# Editing a minibinder against a YCII-related protein

The target is a YCII-related domain-containing protein from a Betaproteobacteria bacterium.

Target sequence: MLARRRPIAKFYFGIYEALRQLSVESGFSTLATRSLNQQGPSMKYLLLCQIQPASFADVSPDTEAQMMASMMAYNQQLIQAGVLVAAGQLAPADTAQRVFTQKGRIKTEEGNALTGDTQIGGYYLIDVPGETEATGWAAKCPLVHMGSLEVRKVAYAPI

Starting binder: MSEREEAEEFAKKLAKAIAKIQKPEELVVRVEEENGELFIVVEDVKKGIIQRYPPPFELRRFR

This is the structural model for those sequences.
């Protein structure tokens, strides 16, 4: 297949650079940039996709494809609304490494710090006016039917 | 069945599901390999949106 050249960055989730390109290609002006910079305050919220891997153990390939398609539609909605800052699907939790201090020495151990059957499977970082909008977006995520989304306001970011 | 062939088979199922849910005017679904890892790449051509996902079996390899 002869793929057409697109200035589209590759993401693990494949999210977003096309939307940024559409904004640039449709017209960029100093006034428009200034207006965006002077819009009212917005807040960042982290949506943590909490899943139980056992819930996916016996899912058929057709059901997996339907779920993935639904998540891709959700991702497009976030992109189209202009609220998506970042997103990612995480590797299974048993691939995690924990780094900590023990008796004055840095230690690295495999495994995650969470207990129980729930893992963080992915995340969305969104830019919205407040909690009502953030929980509204979380409610639209297909994964709420297979697990839950924890909605956490970003209280501080160095950038 | 090779991992590539398995990914191609899943990509076909994914394309059908996307067509049903999103009804795009032009959809490209393909398998790409980067640094020895497989990805399913989905492009809604009219919207210019590209999304990349590992195949389901690739995620299970991160144990």

All structures and binding changes here are computed predictions, unconfirmed by measurement.

## Trial 1

Phe10, in the binder's first helix, packs against target Glu64, Ala65 and Met68. Does F10Y improve predicted binding?

No, it worsens it. The binder shifts, and Tyr10 keeps only Ala65. The added hydroxyl may suit this largely nonpolar contact poorly.

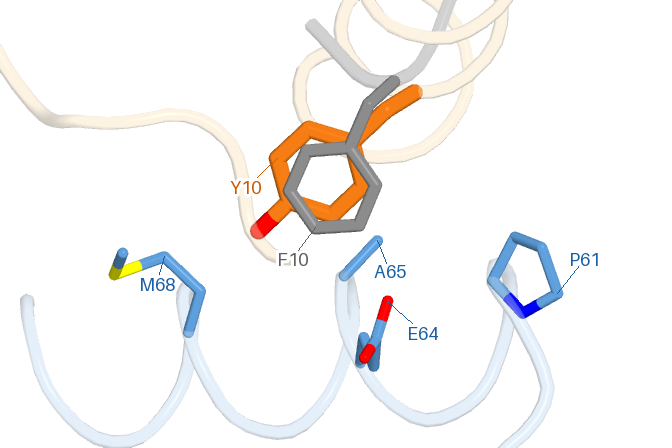
F10Y beside target Pro61, Glu64, Ala65 and Met68, with the old side chain gray, the new one orange and target residues blue. Here and below, any dashes link polar atoms that lie close in one sampled model; a bond that most other predictions lack is treated as absent in the text.

## Trial 2

Glu58, in the binder's second helix, has no lasting target contact. Does E58F gain or lose affinity?

It gains predicted affinity and becomes the working design. In an adjusted pose, Phe58 meets target Ile51, Pro53 and Phe56. An aromatic ring probably suits this hydrophobic patch better than a carboxylate.

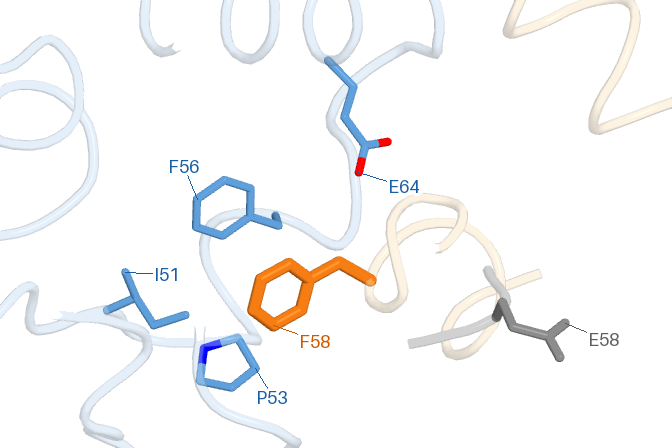
E58F near target Ile51, Pro53 and Phe56, with the old binder overlaid on the new pose.

## Trial 3

Pro55, in a binder loop, has no stable hold on the target. Is P55F a gain-of-affinity edit?

No, predicted affinity falls. Phe55 finds no partner either, and contacts rearrange elsewhere. Removing proline may change the loop's shape, but the contacts offer no clear explanation.

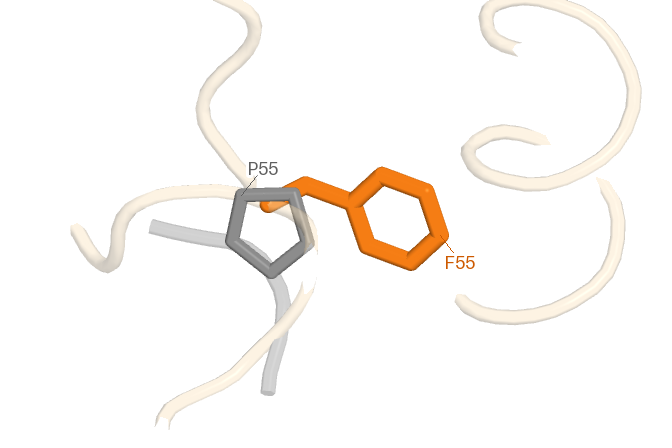
P55F, with no target residue close enough to draw.

## Trial 4

On the binder's first helix, Lys13 touches target Pro61 and forms a salt bridge with Asp62, while Ala17 touches target Gln66. Does K13L+A17H affect binding?

It seems to: predicted binding improves, and both edits join the working design. Leu13 keeps Pro61, and His17 hydrogen-bonds to Asp62 while packing against target Ala65 and Gln66. Binder Lys16 takes over the salt bridge. Asp62 thus has two polar partners, which may help, though neither edit is tested alone.

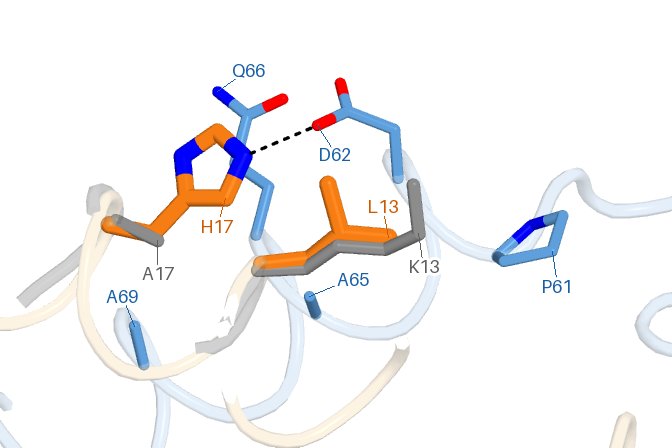
K13L+A17H beside target Pro61, Asp62, Ala65 and Gln66.

## Trial 5

Binder Phe10 rests on target Glu64, Ala65 and Met68, while Ile50, in the binder's third strand, grazes target Phe13. Is F10Y+I50Y worse than the working design?

Yes, it is predicted to bind less well. Tyr50 reaches target Pro7, but Tyr10 loses Met68. Either edit could be responsible.

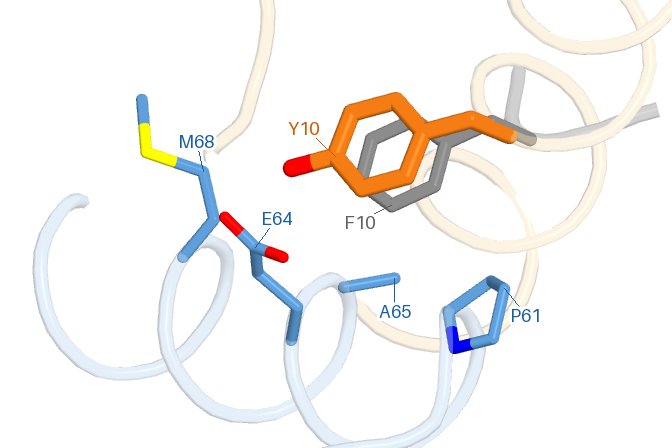
F10Y near target Glu64, Ala65 and Met68.

## Trial 6

Lys47, in a binder loop, makes no consistent target contact, and binder Ile50 only brushes target Phe13. Does K47D+I50Y improve binding?

No, predicted binding is far worse. Asp47 has no partner, and Tyr50 lies against target Arg5. These contacts do not explain so large a drop.

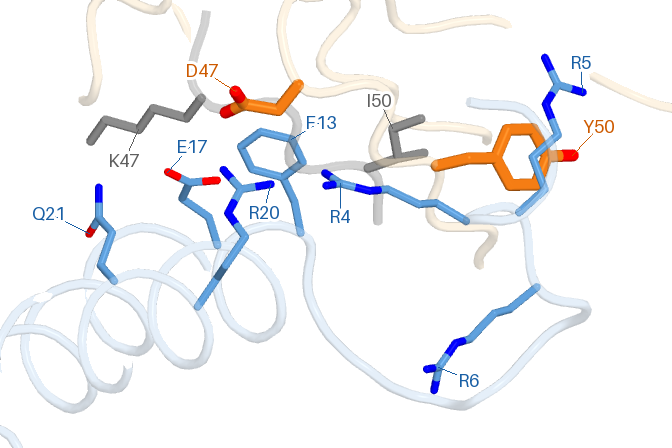
K47D+I50Y near target Arg4, Arg5, Arg6 and Phe13.

## Trial 7

Ile21, in the binder's first helix, packs against target Ala69. Does I21T gain or lose affinity?

It loses predicted affinity. Thr21 no longer holds the target, probably because it is too short and polar to cover alanine's small nonpolar surface.

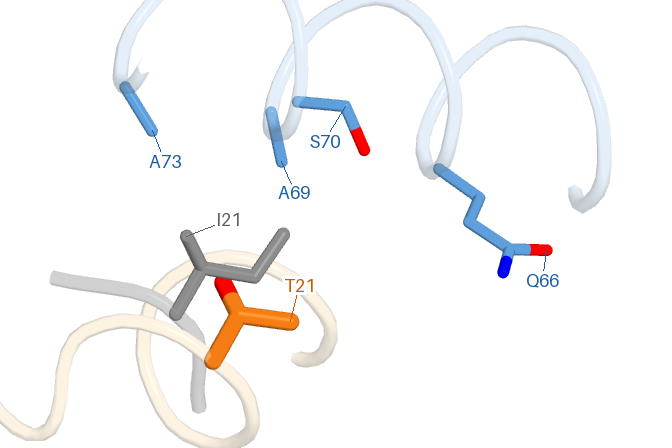
I21T near target Ala69, Ser70 and Ala73.

## Trial 8

Binder Phe10 still touches target Glu64, Ala65 and Met68. Is F10Y alone a gain-of-affinity edit in this working design?

No, predicted affinity is about the same, and Phe10 stays. Tyr10 again misses Met68, but new contacts, including binder Pro54 with target Gln89 and binder Phe57 with target Pro53, may compensate.

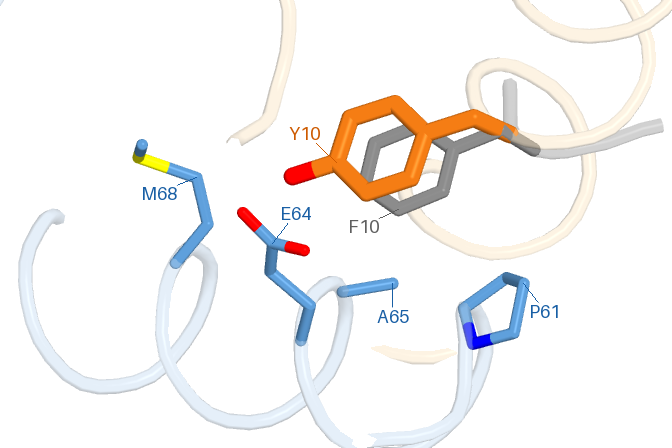
F10Y beside target Glu64, Ala65 and Met68.

## Trial 9

Gln22, in the binder's first helix, touches target Ala73, while binder Pro55 has no regular partner. Does Q22I+P55F affect binding?

It appears to: predicted binding improves, and both edits carry forward. Ile22 packs against target Ala73 and Gln76, while Phe55 stays off the target. Binder Leu14 gains target Met72, and binder Asp44 hydrogen-bonds to Gln76. Better nonpolar packing at position 22 is a plausible reason, since P55F alone hurt an earlier design, but Q22I is never isolated.

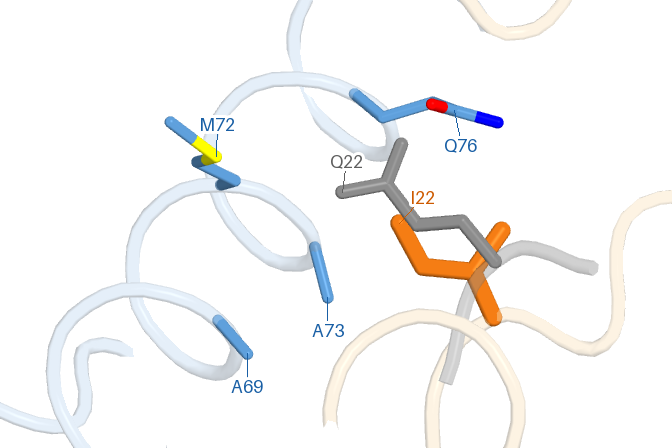
Q22I beside target Met72, Ala73 and Gln76.

## Trial 10

In the new working design, binder Phe10 keeps target Glu64, Ala65 and Met68. Is the F10Y variant worse at binding?

Yes, far worse in the prediction. The binder adopts a different pose, with Tyr10 touching target Pro61 and hydrogen-bonding to Glu64. That bond apparently cannot make up for the rearrangement, which costs the Ala65 and Met68 contacts.

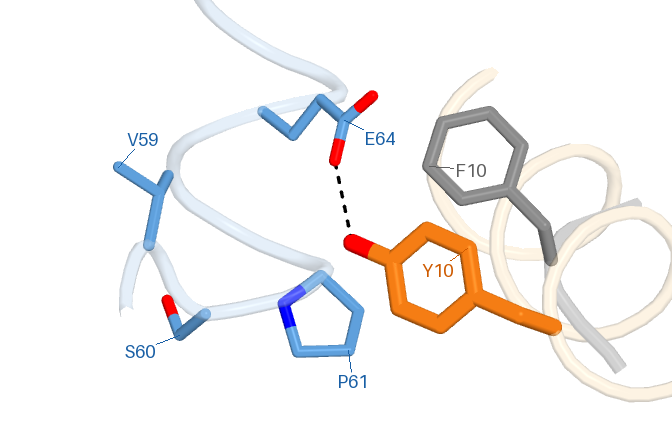
F10Y near target Pro61 and Glu64, with the old binder overlaid on the new pose.

## Trial 11

Binder Ile50 now packs against target Pro7 and forms backbone hydrogen bonds with Ala9 and Phe11. Does I50Y improve binding?

No, predicted binding weakens. Tyr50 holds none of these contacts, and binder Leu14 and Ile22 lose packing too. Isoleucine's compact, branched side chain favors strands and may fit here better than a bulky ring.

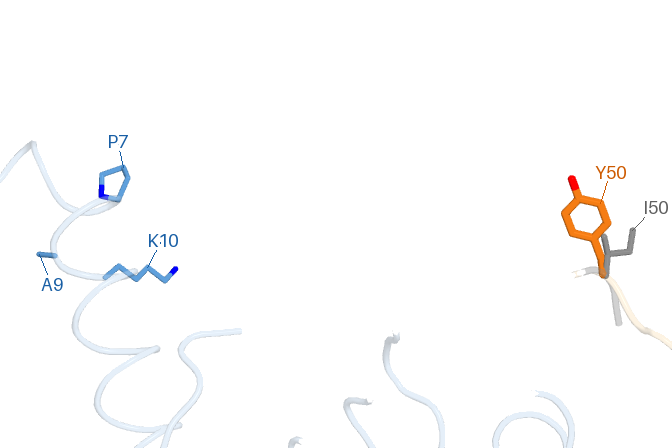
I50Y near target Pro7, Ala9 and Lys10.

## Trial 12

Binder Phe10 sits on target Glu64, Ala65 and Met68, and binder Lys47 now touches target Gln80. Does F10Y+K47D gain or lose affinity?

It suffers a large predicted loss. Tyr10 moves to target Pro61 and hydrogen-bonds to Glu64, Asp47 loses Gln80, and binder Leu14 leaves target Ala69 and Met72. The first helix seems displaced, although F10Y alone already costs this design heavily.

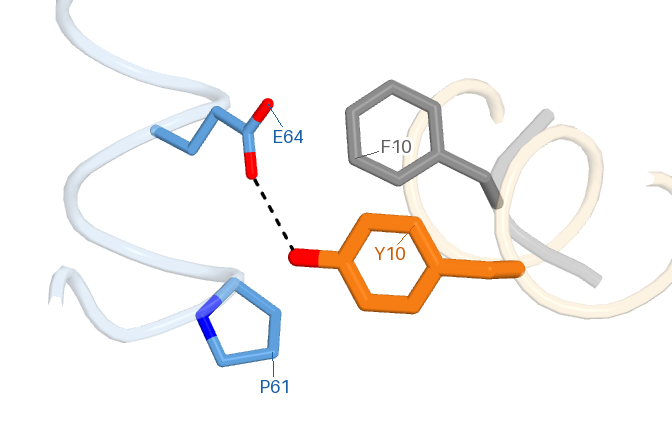
F10Y near target Pro61 and Glu64, with the old binder superimposed on the new pose.

## Trial 13

Binder Phe10 contacts target Glu64, Ala65 and Met68, whereas Val45, in a binder loop, has no persistent contact. Is F10Y+V45E a gain-of-affinity pair?

No, predicted affinity drops sharply. The variant cannot be placed reliably on the target, so its contacts are unknown, as is V45E's share of the loss.

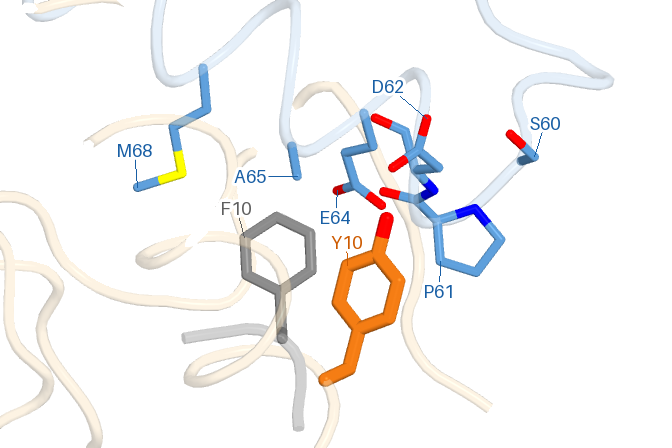
F10Y near target Glu64, Ala65 and Met68, with the variant overlaid on the earlier design's pose.

## Trial 14

Binder Lys47 packs against target Gln80. Does K47D by itself affect binding?

It seems to: predicted binding weakens greatly, even though the pose holds and Asp47 hydrogen-bonds to Gln80. The contacts do not explain this. Every Asp47 variant fares badly, so the reversed charge or an effect on the binder's loop may matter.

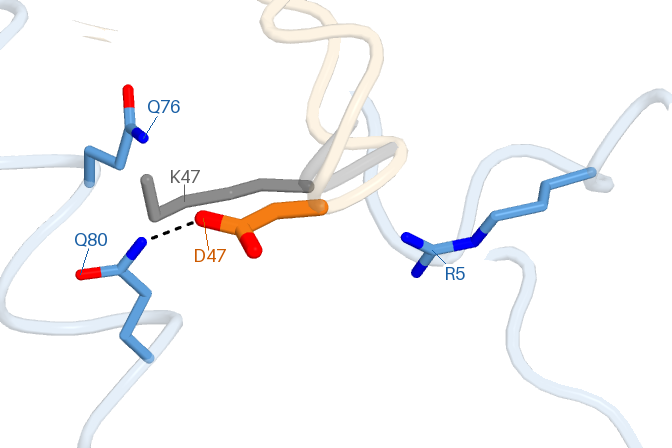
K47D near target Arg5, Gln76 and Gln80.

## Trial 15

In the binder's third strand, Gln51 packs against target Phe11 and Met72 and hydrogen-bonds to Asn75 and the Met72 backbone. Binder Pro54 touches target Phe13. Is Q51M+P54K worse than the working design?

Yes, it is predicted to be much worse. Met51 touches Met72 and Asn75 but loses both hydrogen bonds, and Lys54 merely grazes target Gln89. Losing glutamine's amide probably matters, though the Pro54 edit may contribute too.

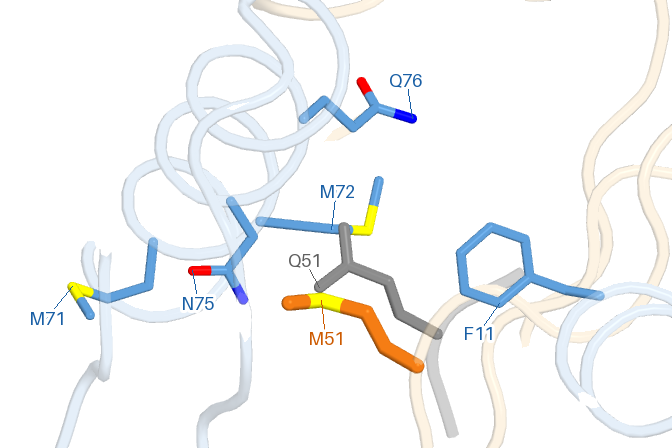
Q51M beside target Phe11, Met72 and Asn75.

## Trial 16

Binder Phe10 covers target Glu64, Ala65 and Met68, and binder Ile50 contacts target Pro7, Ala9 and Phe11. Does F10Y+I50Y improve this working design?

No, predicted binding is far weaker. In a different pose, Tyr10 touches target Pro61 and hydrogen-bonds to Glu64, while Tyr50 loses its partners. This echoes what each edit does separately to this design.

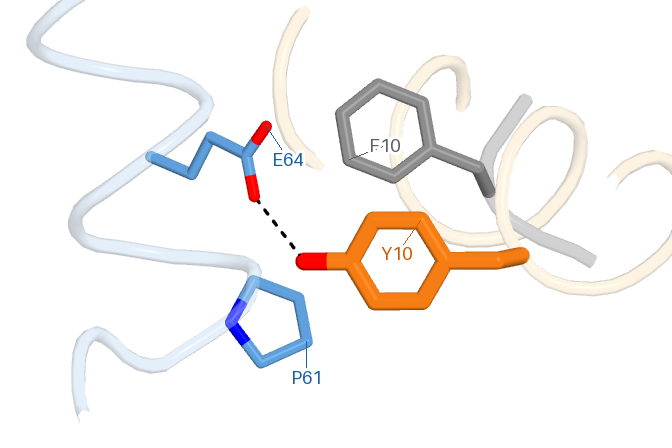
F10Y beside target Pro61 and Glu64, with the old binder laid over the new pose.

## Trial 17

Tyr53, in the binder's third strand, packs against target Met68 and Met72 and hydrogen-bonds to Asn75. Binder loop residue Phe57 also touches Met68. Does Y53L+F57E gain or lose affinity?

It loses a great deal of predicted affinity. Leu53 keeps only Met68, and Glu57 just brushes target Ala91 and Pro92. The flexible, nonpolar methionines probably favor aromatic cover, but the two edits' effects cannot be separated.

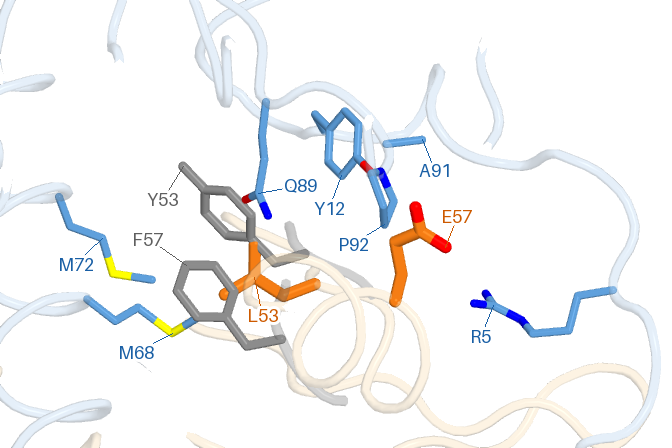
Y53L+F57E near target Met68, Met72, Ala91 and Pro92.

## Trial 18

Gly48, in the binder's third strand, shares a backbone hydrogen bond with target Ile8, while binder Tyr53 engages target Met68, Met72 and Asn75. Is G48L+Y53I a gain-of-affinity pair?

No, predicted affinity falls steeply. Leu48 loses Ile8, and Ile53 retains only Met68. Leucine may disturb a backbone shape that glycine allows, and isoleucine lacks tyrosine's reach and hydroxyl. Either could drive the loss.

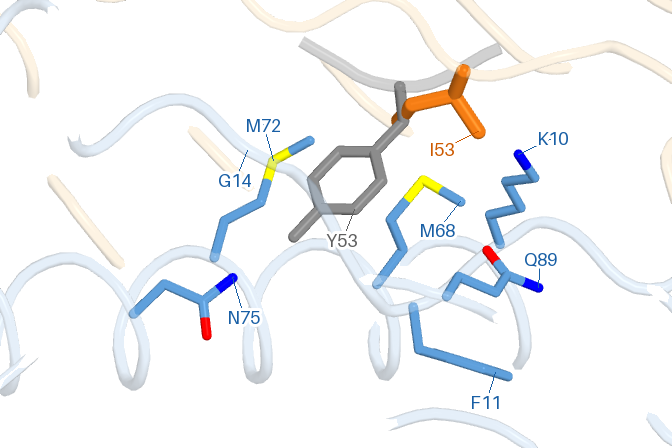
Y53I near target Met68, Met72 and Asn75.

## What this target wants

The best design, from trial 9, carries K13L+A17H+Q22I+P55F+E58F and is predicted to bind far better than the starting binder, with a confidently modelled interface.

Final binder: MSEREEAEEFAKLLAKHIAKIIKPEELVVRVEEENGELFIVVEDVKKGIIQRYPFPFFLRRFR

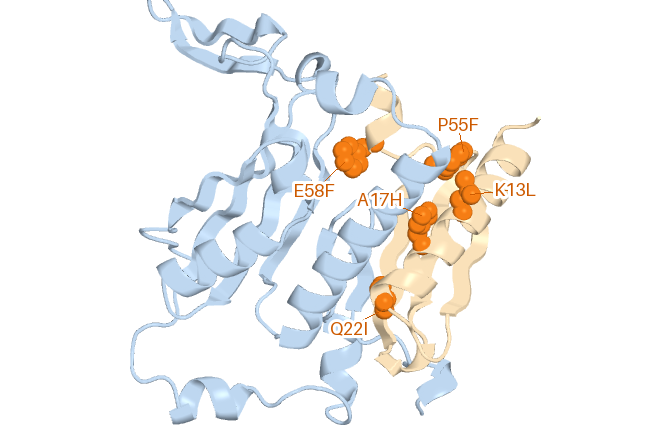
The final complex, with the target pale blue, the binder pale orange and side chains that differ from the start as orange spheres.

The predictions favor nonpolar side chains at binder positions 10, 14, 18, 21 and 22, covering the target helix from Glu64 to Gln76. They also favor binder Leu13 and His17, tested only together, against target Pro61 and Asp62.

Binder residues 48 to 52 pair with the target backbone from Ile8 to Phe13, and the predictions favor keeping Gly48 and Ile50 there. Binder Gln51 and Tyr53 combine packing on target Met72 with hydrogen bonds to Asn75, while binder Phe57 helps cover target Met68.

The binder's second helix appears to want hydrophobic bulk. Phe58 helps, although it finally rests on target Gln89, leaving binder Leu59 and Phe62 to cover target Phe56, Ile51 and Pro53.

The predictions argue against binder Tyr10, which is neutral at best, and against Thr21, Asp47 and Tyr50. Replacing binder Gly48, Gln51, Tyr53, Pro54 or Phe57 also looks risky, though that evidence comes only from paired edits.